The target is pyruvate formate-lyase 1-activating enzyme from Escherichia coli O6:H1. Its site combines a helical stretch bearing aromatic side chains with neighbouring loops.

Target sequence: SVIGRIHSFESCGTVDGPGIRFITFFQGCLMRCLYCHNRDTWDTHGGKEVTVEDLMKEVVTYRHFMNASGGGVTASGGEAILQAEFVRDWFRACKKEGIHTCLDTNGFVRRYDPVIDELLEVTDLVMLDLKQMNDEIHQNLVGVSNHRTLEFAKYLANKNVKVWIRYVVVPGWSDDDDSAHRLGEFTRDMGNVEKIELLPYHELGKHKWVAMGEEYKLDGVKPPKKETMERVKGILEQYGHKVMF

Starting 70-residue minibinder: DEMLRENMEAAERLFDEGLPREEYVRQFAEASLAMVQRLRPDLEFSPDRWRREASLAGRELLPEIRRARQ

A model of the two together, with the target as the first chain:
């Protein structure tokens, strides 16, 4: 059996997809986002080992909460797609039990091995993080180019996979009108975006950086004002999107 | 989590009252609905759908409770 490496799970989450969800936070991430709330998931050797059987024992105890609320499971964490083989096997087991599956990913896919398609076949919803459409800003904010993520977004569109877009509004980094217009146009052109979720930047993950002896480079950056969130929402709505925050 | 724990506690209480099976299921479904409305007032859901799923959960718990009481 394939072994997964997880940081943790949350048995009744509501912020990573519809309804009540069992959320597994996978260990390992190649992005270095300045606002990362899960800094402690970056190390690919951290976390703990689990089997699909281990996870399913926990998942099925919450089945009735999921079914009652329109929920399911979400693969999140650092970057779940780094463990695509395990996530595919987990989602297959969930689908056999009639449980909705959501992949929460930053879309940084370097190779399109067959496992990617196999995973998508058992994925009901992809929550895709598009962090900045301006690549120069993206490289400074995230630590890598946005090219691979944008390629993956187009890949999802060509396969007509249902997508929710998540966009974190960080004052001074991703709250400008040009970035919102670029995002709106790109996601409109994808054709498979059901909605865009705007998330205001918060310092909720700062303590993890400090606990690991790391500098929090967004220190002093405040959450966006409601007016800023409304402005970004309004721009995205011009492209026909359902936008929530 | 708290919701699972509260459901189990309600199921055990209602079982120990000696209720007929269908009355146990009905009362458990109502207890579970009241619990989620109290703990998650922010969650949108159908009360009827919640009752139906809670009824299934309540039935599934009976064999476990019976074994524990033996």
């Amino acid at each position: 059996s394939v072994i997964g490496r997880i940081h943790s799970f949350e048995s009744c989450g509501t912020v990573d997809g519809p309804g009540i969800r069992f959320i597994t936070f996978f260990q390992g991430c190649l992005m270095r986002c300045l606002y990362c709330h899960n800094r402690d998931t970056w190390d690919t050797h951290g976390g703990k080992e689990v089997t699909v059987e281990d996870l399913m024992k926990e998942v099925v105890t919450y089945r009735h909460f999921m079914n009652a609320s329109g929920g399911g499971v979400t693969a999140s964490g650092g970057e779940a797609i780094l463990q695509a083989e395990f996530v595919r096997d987990w989602f297959r087991a969930c689908k056999k039990e009639g449980i909705h599956t959501c992949l929460d990913t930053n879309g940084f896919v370097r190779r399109y091995d067959p496992v990617i398609d196999e995973l998508l076949e058992v994925t009901d919803l992809v929550m895709l993080d598009l962090k900045q459409m301006n690549d120069e800003i993206h490289q400074n904010l995230v630590g890598v180019s946005n090219h691979r993520t944008l390629e993956f977004a187009k890949y999802l569109a060509n396969k007509n996979v249902k997508v929710w877009i998540r966009y974190v509004v960080v004052p001074g980094w991703s709250d400008d009108d040009d970035s919102a217009h670029r995002l709106g146009e790109f996601t409109r052109d994808m054709g498979n975006v059901e909605k865009i979720e705007l998330l205001p930047y918060h310092e909720l993950g700062k303590h993890k950086w400090v606990a690991m002896g790391e500098e929090y480079k967004l220190d002093g950056v405040k959450p966006p004002k409601k007016e800023t969130m409304e402005r970004v929402k309004g721009i995205l709505e011009q492209y026909g999107h359902k936008v929530m925050f | 989590d708290e919701m699972l724990r509260e459901n189990m506690e309600a199921a055990e209480r209602l079982f120990d009252e000696g209720l007929p099976r269908e009355e146990y299921v009905r009362q458990f479904a109502e207890a579970s609905l009241a619990m989620v409305q109290r703990l998650r007032p922010d969650l949108e859901f159908s009360p009827d759908r919640w009752r139906r799923e809670a009824s299934l959960a309540g039935r599934e718990l009976l064999p476990e409770i019976r074994r524990a009481r033996q």

The binder's first and third helices meet target Y62, H64, F65, N67 and A68, and the binder also reaches target loop residues S11, C12 and I20. All structures and outcomes here are computed predictions, not measurements. Each round edits the current lead, the best binder so far.

## Round 1: L56E

Binder L56, in helix 3, rests against target H64. Does L56E raise predicted binding? It doesn't; binding is about flat, and the edit is dropped. Glutamate still touches H64, suggesting that leucine offers nothing special here.

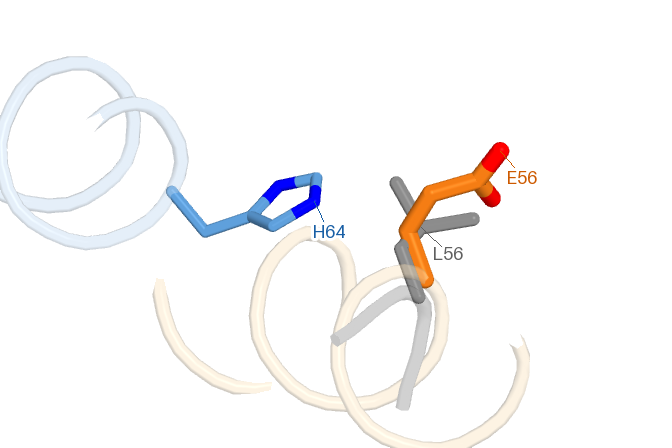
L56E beside target H64, with the old side chain gray, the new one orange and target residues blue. These views use one predicted model apiece and draw its polar contacts as dashes; the text follows the consensus of the predictions, so the two can differ.

## Round 2: M35V/A57Y

Binder M35, in helix 2, grazes target F65, while A57, in helix 3, touches target H64. Is M35V/A57Y predicted to help, hurt or do neither? It helps, and becomes the current lead. V35 makes no lasting contact, but Y57 lies against both H64 and F65. The added ring probably explains the gain, though neither edit is tested alone.

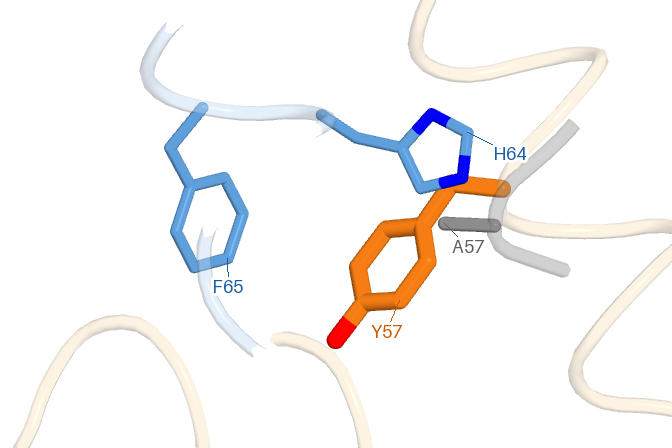
A57Y beside target H64 and F65.

## Round 3: D1T/F45S/E53N

In the binder's loops, D1 hydrogen-bonds to target S11 and F45 brushes target A68 and S69. In helix 3, E53 hydrogen-bonds to target H64 and N67. Is D1T/F45S/E53N likely to strengthen binding? No, it probably weakens it greatly. No reliable bound arrangement emerges, so contacts cannot identify the culprit.

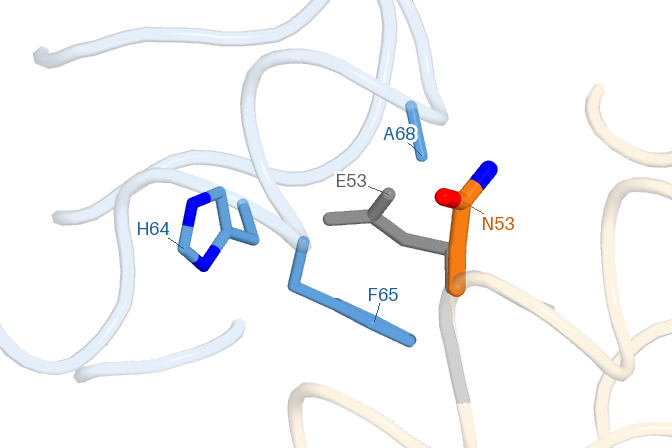
E53N near target H64, F65 and A68, with the old binder laid onto the new pose.

## Round 4: W50F/E53N

Binder W50, in helix 3, spans target I20, F65 and A68, a turn from E53 and its hydrogen bonds. True or false: W50F/E53N changes predicted binding very little. False; it deteriorates sharply, and the binder's placement becomes uncertain. E53N is shared with the previous round, but either edit could be responsible.

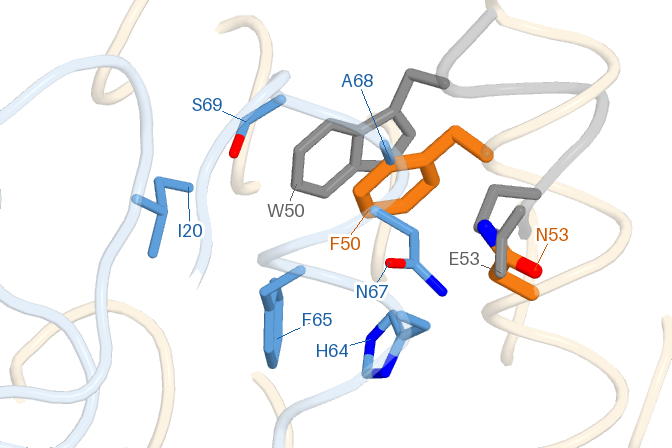
W50F/E53N near target I20, H64, F65, N67 and A68.

## Round 5: Q37E/R49A/L56R

Binder R49, in helix 3, hydrogen-bonds to target N67's backbone and touches target A68. Binder L56 now only skims target H64, and Q37, in helix 2, has no regular partner. Might Q37E/R49A/L56R make a weaker binder? Yes, it is predicted to. A49 loses arginine's contacts, a plausible cost, though the other edits also alter charge.

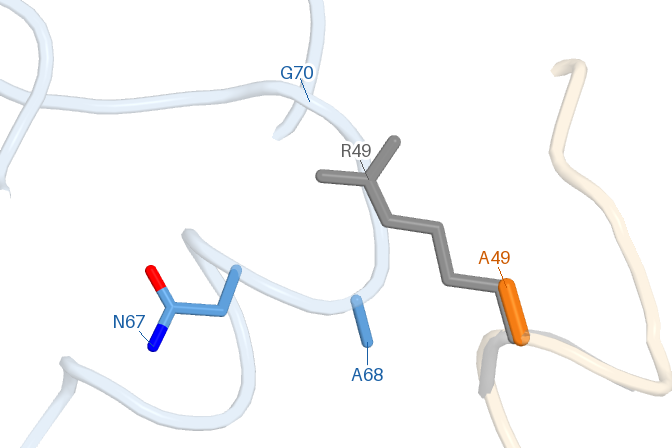
R49A beside target N67, A68 and G70.

## Round 6: N7Q/R49K

Binder N7, in helix 1, touches target F65, and R49 holds target N67's backbone. Does N7Q/R49K raise predicted binding? It doesn't; it lowers it. Both replacements keep their predecessors' contacts, leaving the cause unclear, although binder L4 slips off target F65.

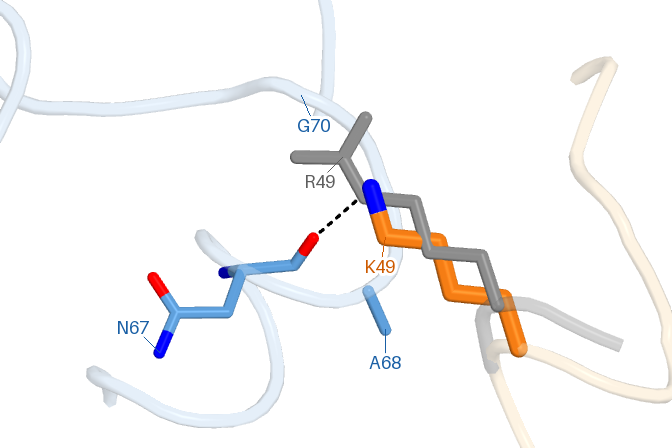
R49K beside target N67, A68 and G70.

## Round 7: L4W

Binder L4, in helix 1, sits against target Y62 and F65. How would you rate L4W: helpful, harmful or neutral? Harmful, by prediction. Tryptophan adds target T61 to those contacts, but binder M3 leaves target C12 and F65. The bulky ring may disturb its neighbour's fit.

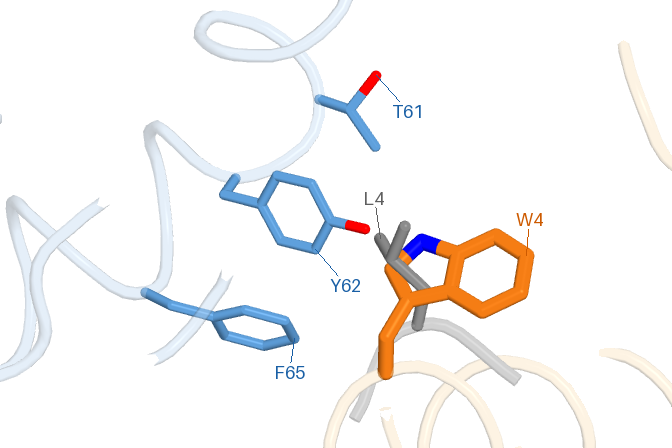
L4W beside target T61, Y62 and F65.

## Round 8: D1S/N7H/Y57G

Binder D1 bonds to target S11, N7 touches target F65, and Y57 covers target H64 and F65. Is D1S/N7H/Y57G likely to strengthen binding? No, a large loss is predicted. H7 still meets F65, but S1 and G57 scarcely reach the target. Removing the ring is a likely cause, and glycine can also destabilize a helix.

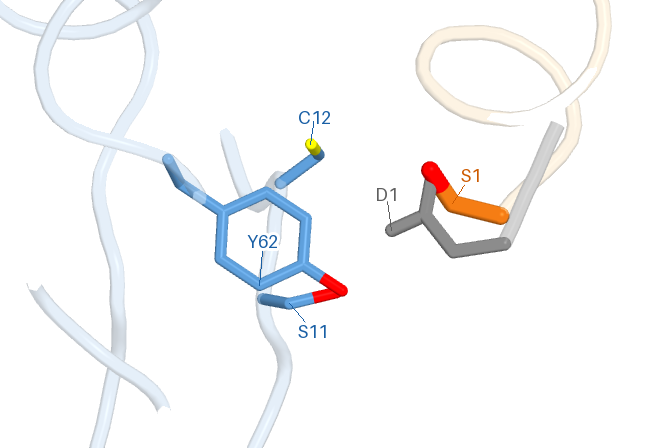
D1S beside target S11, C12 and Y62.

## Round 9: E44T/Y57T/E60R

Binder loop residue E44 grazes target S69. In helix 3, Y57 covers target H64 and F65, and E60 hydrogen-bonds to that histidine. True or false: E44T/Y57T/E60R leaves predicted binding nearly unchanged. False; it falls steeply, with no dependable pose. Losing the ring or reversing the charge beside H64 could each contribute.

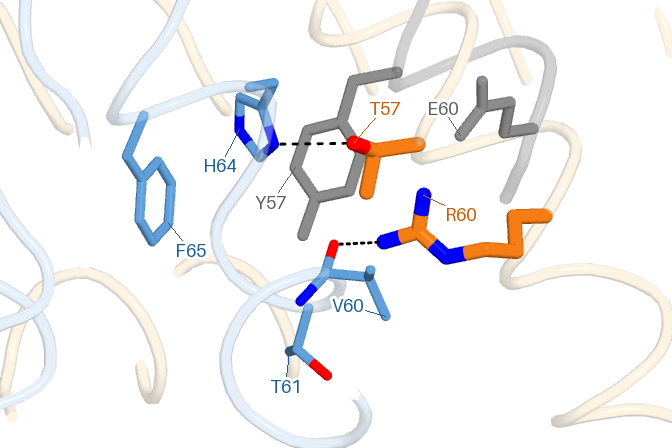
Y57T/E60R near target V60, T61, H64 and F65.

## Round 10: W50L

Binder W50 bridges target I20, F65 and A68. Would W50L make this a weaker binder? Yes, far weaker in the prediction, and the binder cannot be placed with confidence. Leucine is hydrophobic but presumably too small to bridge the patch, as phenylalanine may be in round 4.

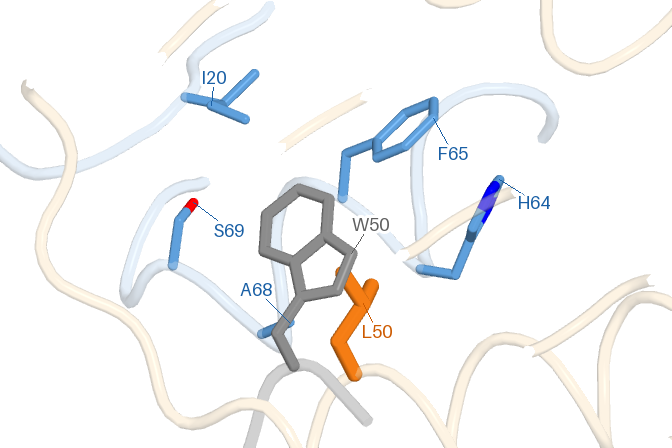
W50L near target I20, F65 and A68.

## Round 11: Y57D

Binder Y57 lies across target H64 and F65. Does Y57D raise predicted binding? It doesn't; it lowers it drastically, leaving no trustworthy pose. Together with the alanine, glycine and threonine variants, this single edit suggests that those target rings favor a large, aromatic partner.

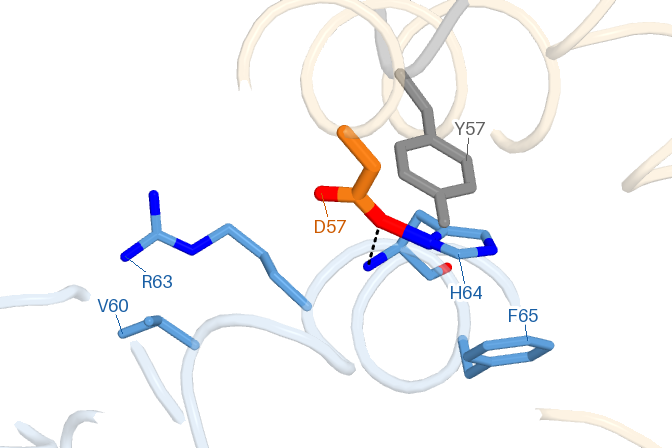
Y57D near target V60, R63, H64 and F65.

## Round 12: P20S/R21E/L56E

Binder P20, in a loop, and R21, in helix 2, have no regular target partners, while L56 skims target H64. Should P20S/R21E/L56E help, hurt or be neutral? The prediction is neutral, so the round 2 design remains the current lead. The replacements engage the target just as little, which probably explains the tolerance.

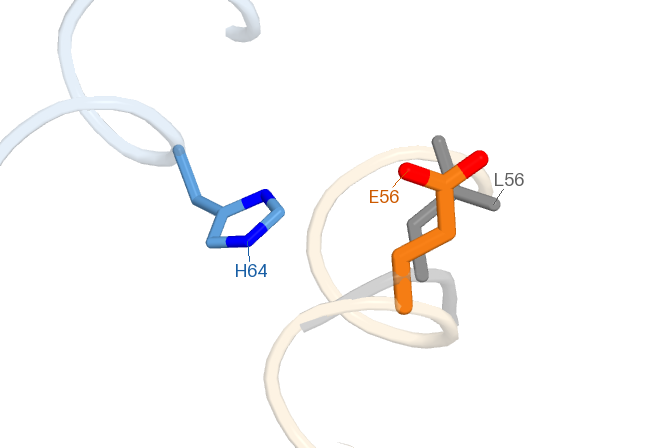
L56E beside target H64.

## Round 13: A34E/R49K/A54M

Binder A34, in helix 2, and A54, in helix 3, make no lasting target contact, while R49 bonds to target N67's backbone. Is A34E/R49K/A54M likely to strengthen binding? Yes, likely, and all three edits join the current lead. M54 now presses against target H64 and F65, while E34 stays clear and K49 loses the hydrogen bond. Methionine's reach is the most plausible benefit, but it is not isolated.

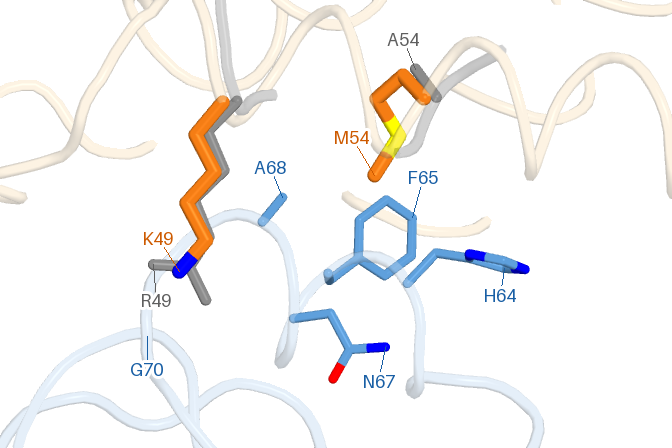
R49K/A54M beside target H64, F65, N67 and A68.

## Round 14: E53Y

Binder E53 hydrogen-bonds to target H64 and N67. True or false: E53Y changes predicted binding very little. False; it deteriorates. Tyrosine still touches target N67 and A68 but makes neither hydrogen bond, which may account for the decline.

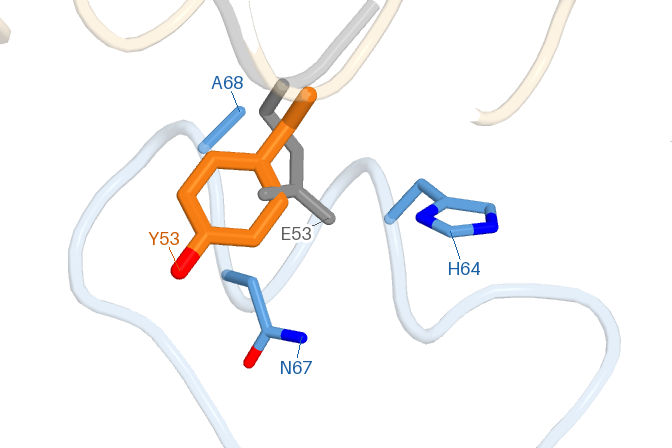
E53Y beside target H64, N67 and A68.

## Round 15: D1S/E53Y

In the current lead, D1 hydrogen-bonds to target Y62, and E53 to target H64 and N67. Might D1S/E53Y make a weaker binder? Not weaker, just about equivalent in the prediction, and it is not kept. These hydrogen bonds all vanish, so those of E53 appear dispensable here. The contacts don't explain why the pair fares better than E53Y alone.

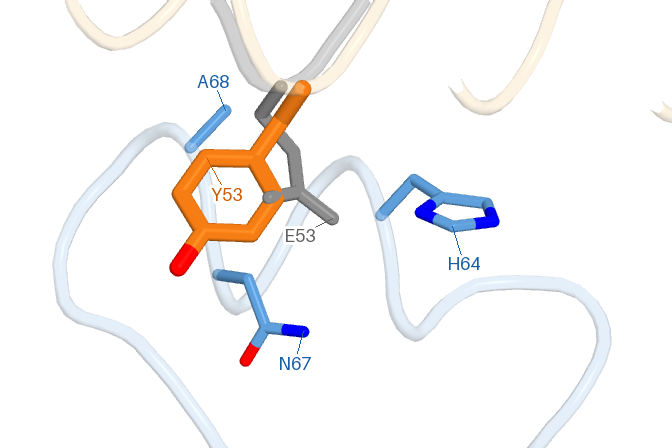
E53Y near target H64, N67 and A68.

## Round 16: D1S

Binder D1, at the chain's tip, both touches and bonds to target Y62. Does D1S alone raise predicted binding? It doesn't; binding is about flat, and the current lead stands. Serine merely brushes target S11, C12 and Y62, suggesting that the terminal hydrogen bond is worth little.

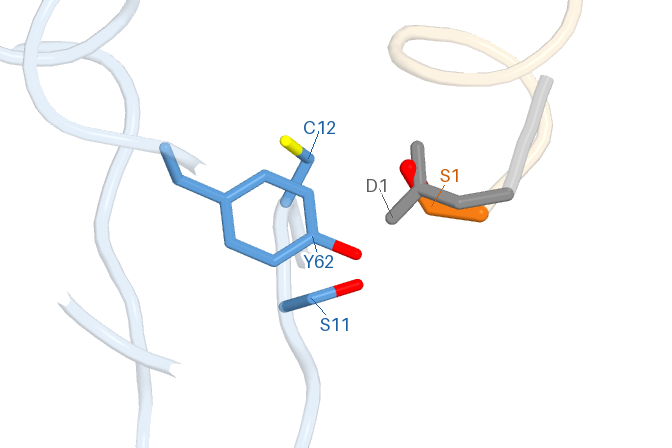
D1S near target S11, C12 and Y62.

## Round 17: R40L

Binder loop residue R40 hydrogen-bonds to target T14 and the backbone of target C12. Would you rate R40L as helpful, harmful or neutral? It is predicted to help, and joins the current lead. Leucine gives up both bonds and nestles against target T14 and I20. Burying nonpolar surface may be worth more here than polar bonds that compete with water.

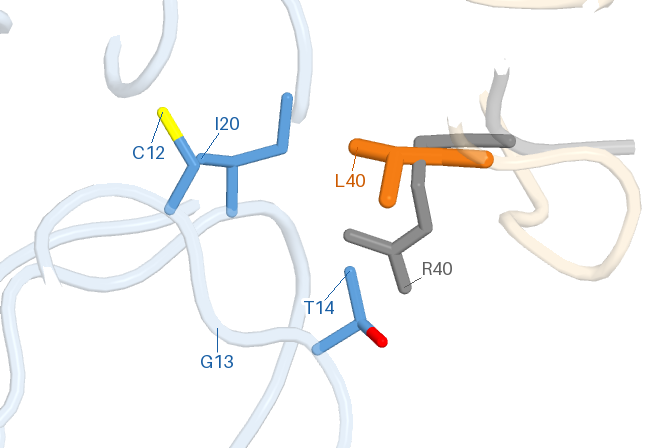
R40L beside target C12, G13, T14 and I20.

## Round 18: M3Y/F45L/K49W

Binder M3, in helix 1, contacts target C12 and F65, while F45 and K49 lightly touch the region around target A68. Is M3Y/F45L/K49W likely to strengthen binding? No, it probably weakens it severely. Two bulkier residues could crowd the interface, but the pose is too uncertain to tell.

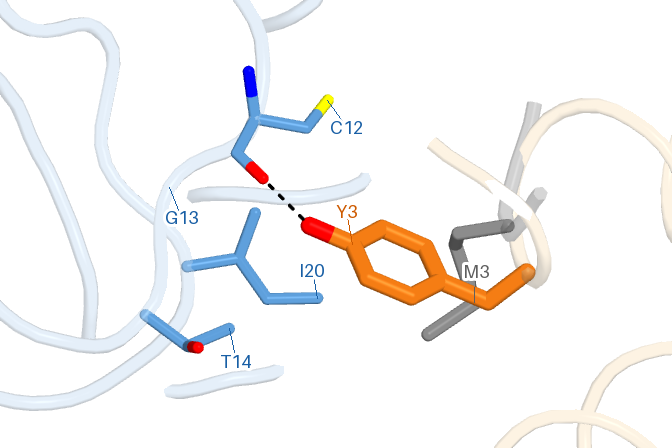
M3Y near target C12, G13, T14 and I20, with the old binder laid onto the new pose.

## What the predictions favor

The best design comes from round 17. It carries A34E/M35V/R40L/R49K/A54M/A57Y and is predicted to bind far better than the start, with a confidently modelled interface.

Final sequence: DEMLRENMEAAERLFDEGLPREEYVRQFAEASLEVVQRLLPDLEFSPDKWRREMSLYGRELLPEIRRARQ

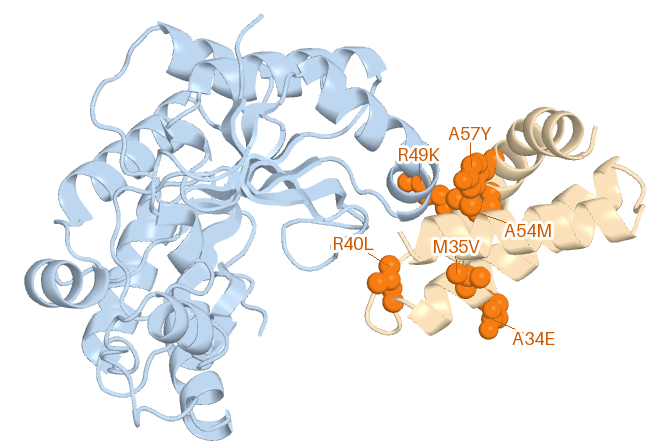
The final complex, with the target pale blue, the binder pale orange and side chains that differ from the start as orange spheres.

The predictions favor broad coverage of target H64 and F65, with an aromatic tyrosine at binder position 57 and, less certainly, a long nonpolar methionine at 54. Around target I20, they favor tryptophan at binder position 50 and leucine over arginine at 40. Binder M3, L4, N7 and L43 complete the packing. Glutamates at binder positions 53 and 60 supply hydrogen bonds to target H64 and are reasonable to keep, though the evidence is mixed for 53, and 60 is never changed alone.

Binder positions 1, 20, 21 and 56 tolerate some substitutions without predicted gain. The changes to avoid are shrinking binder W50, replacing Y57 with a small or acidic residue, and crowding position 4 with tryptophan.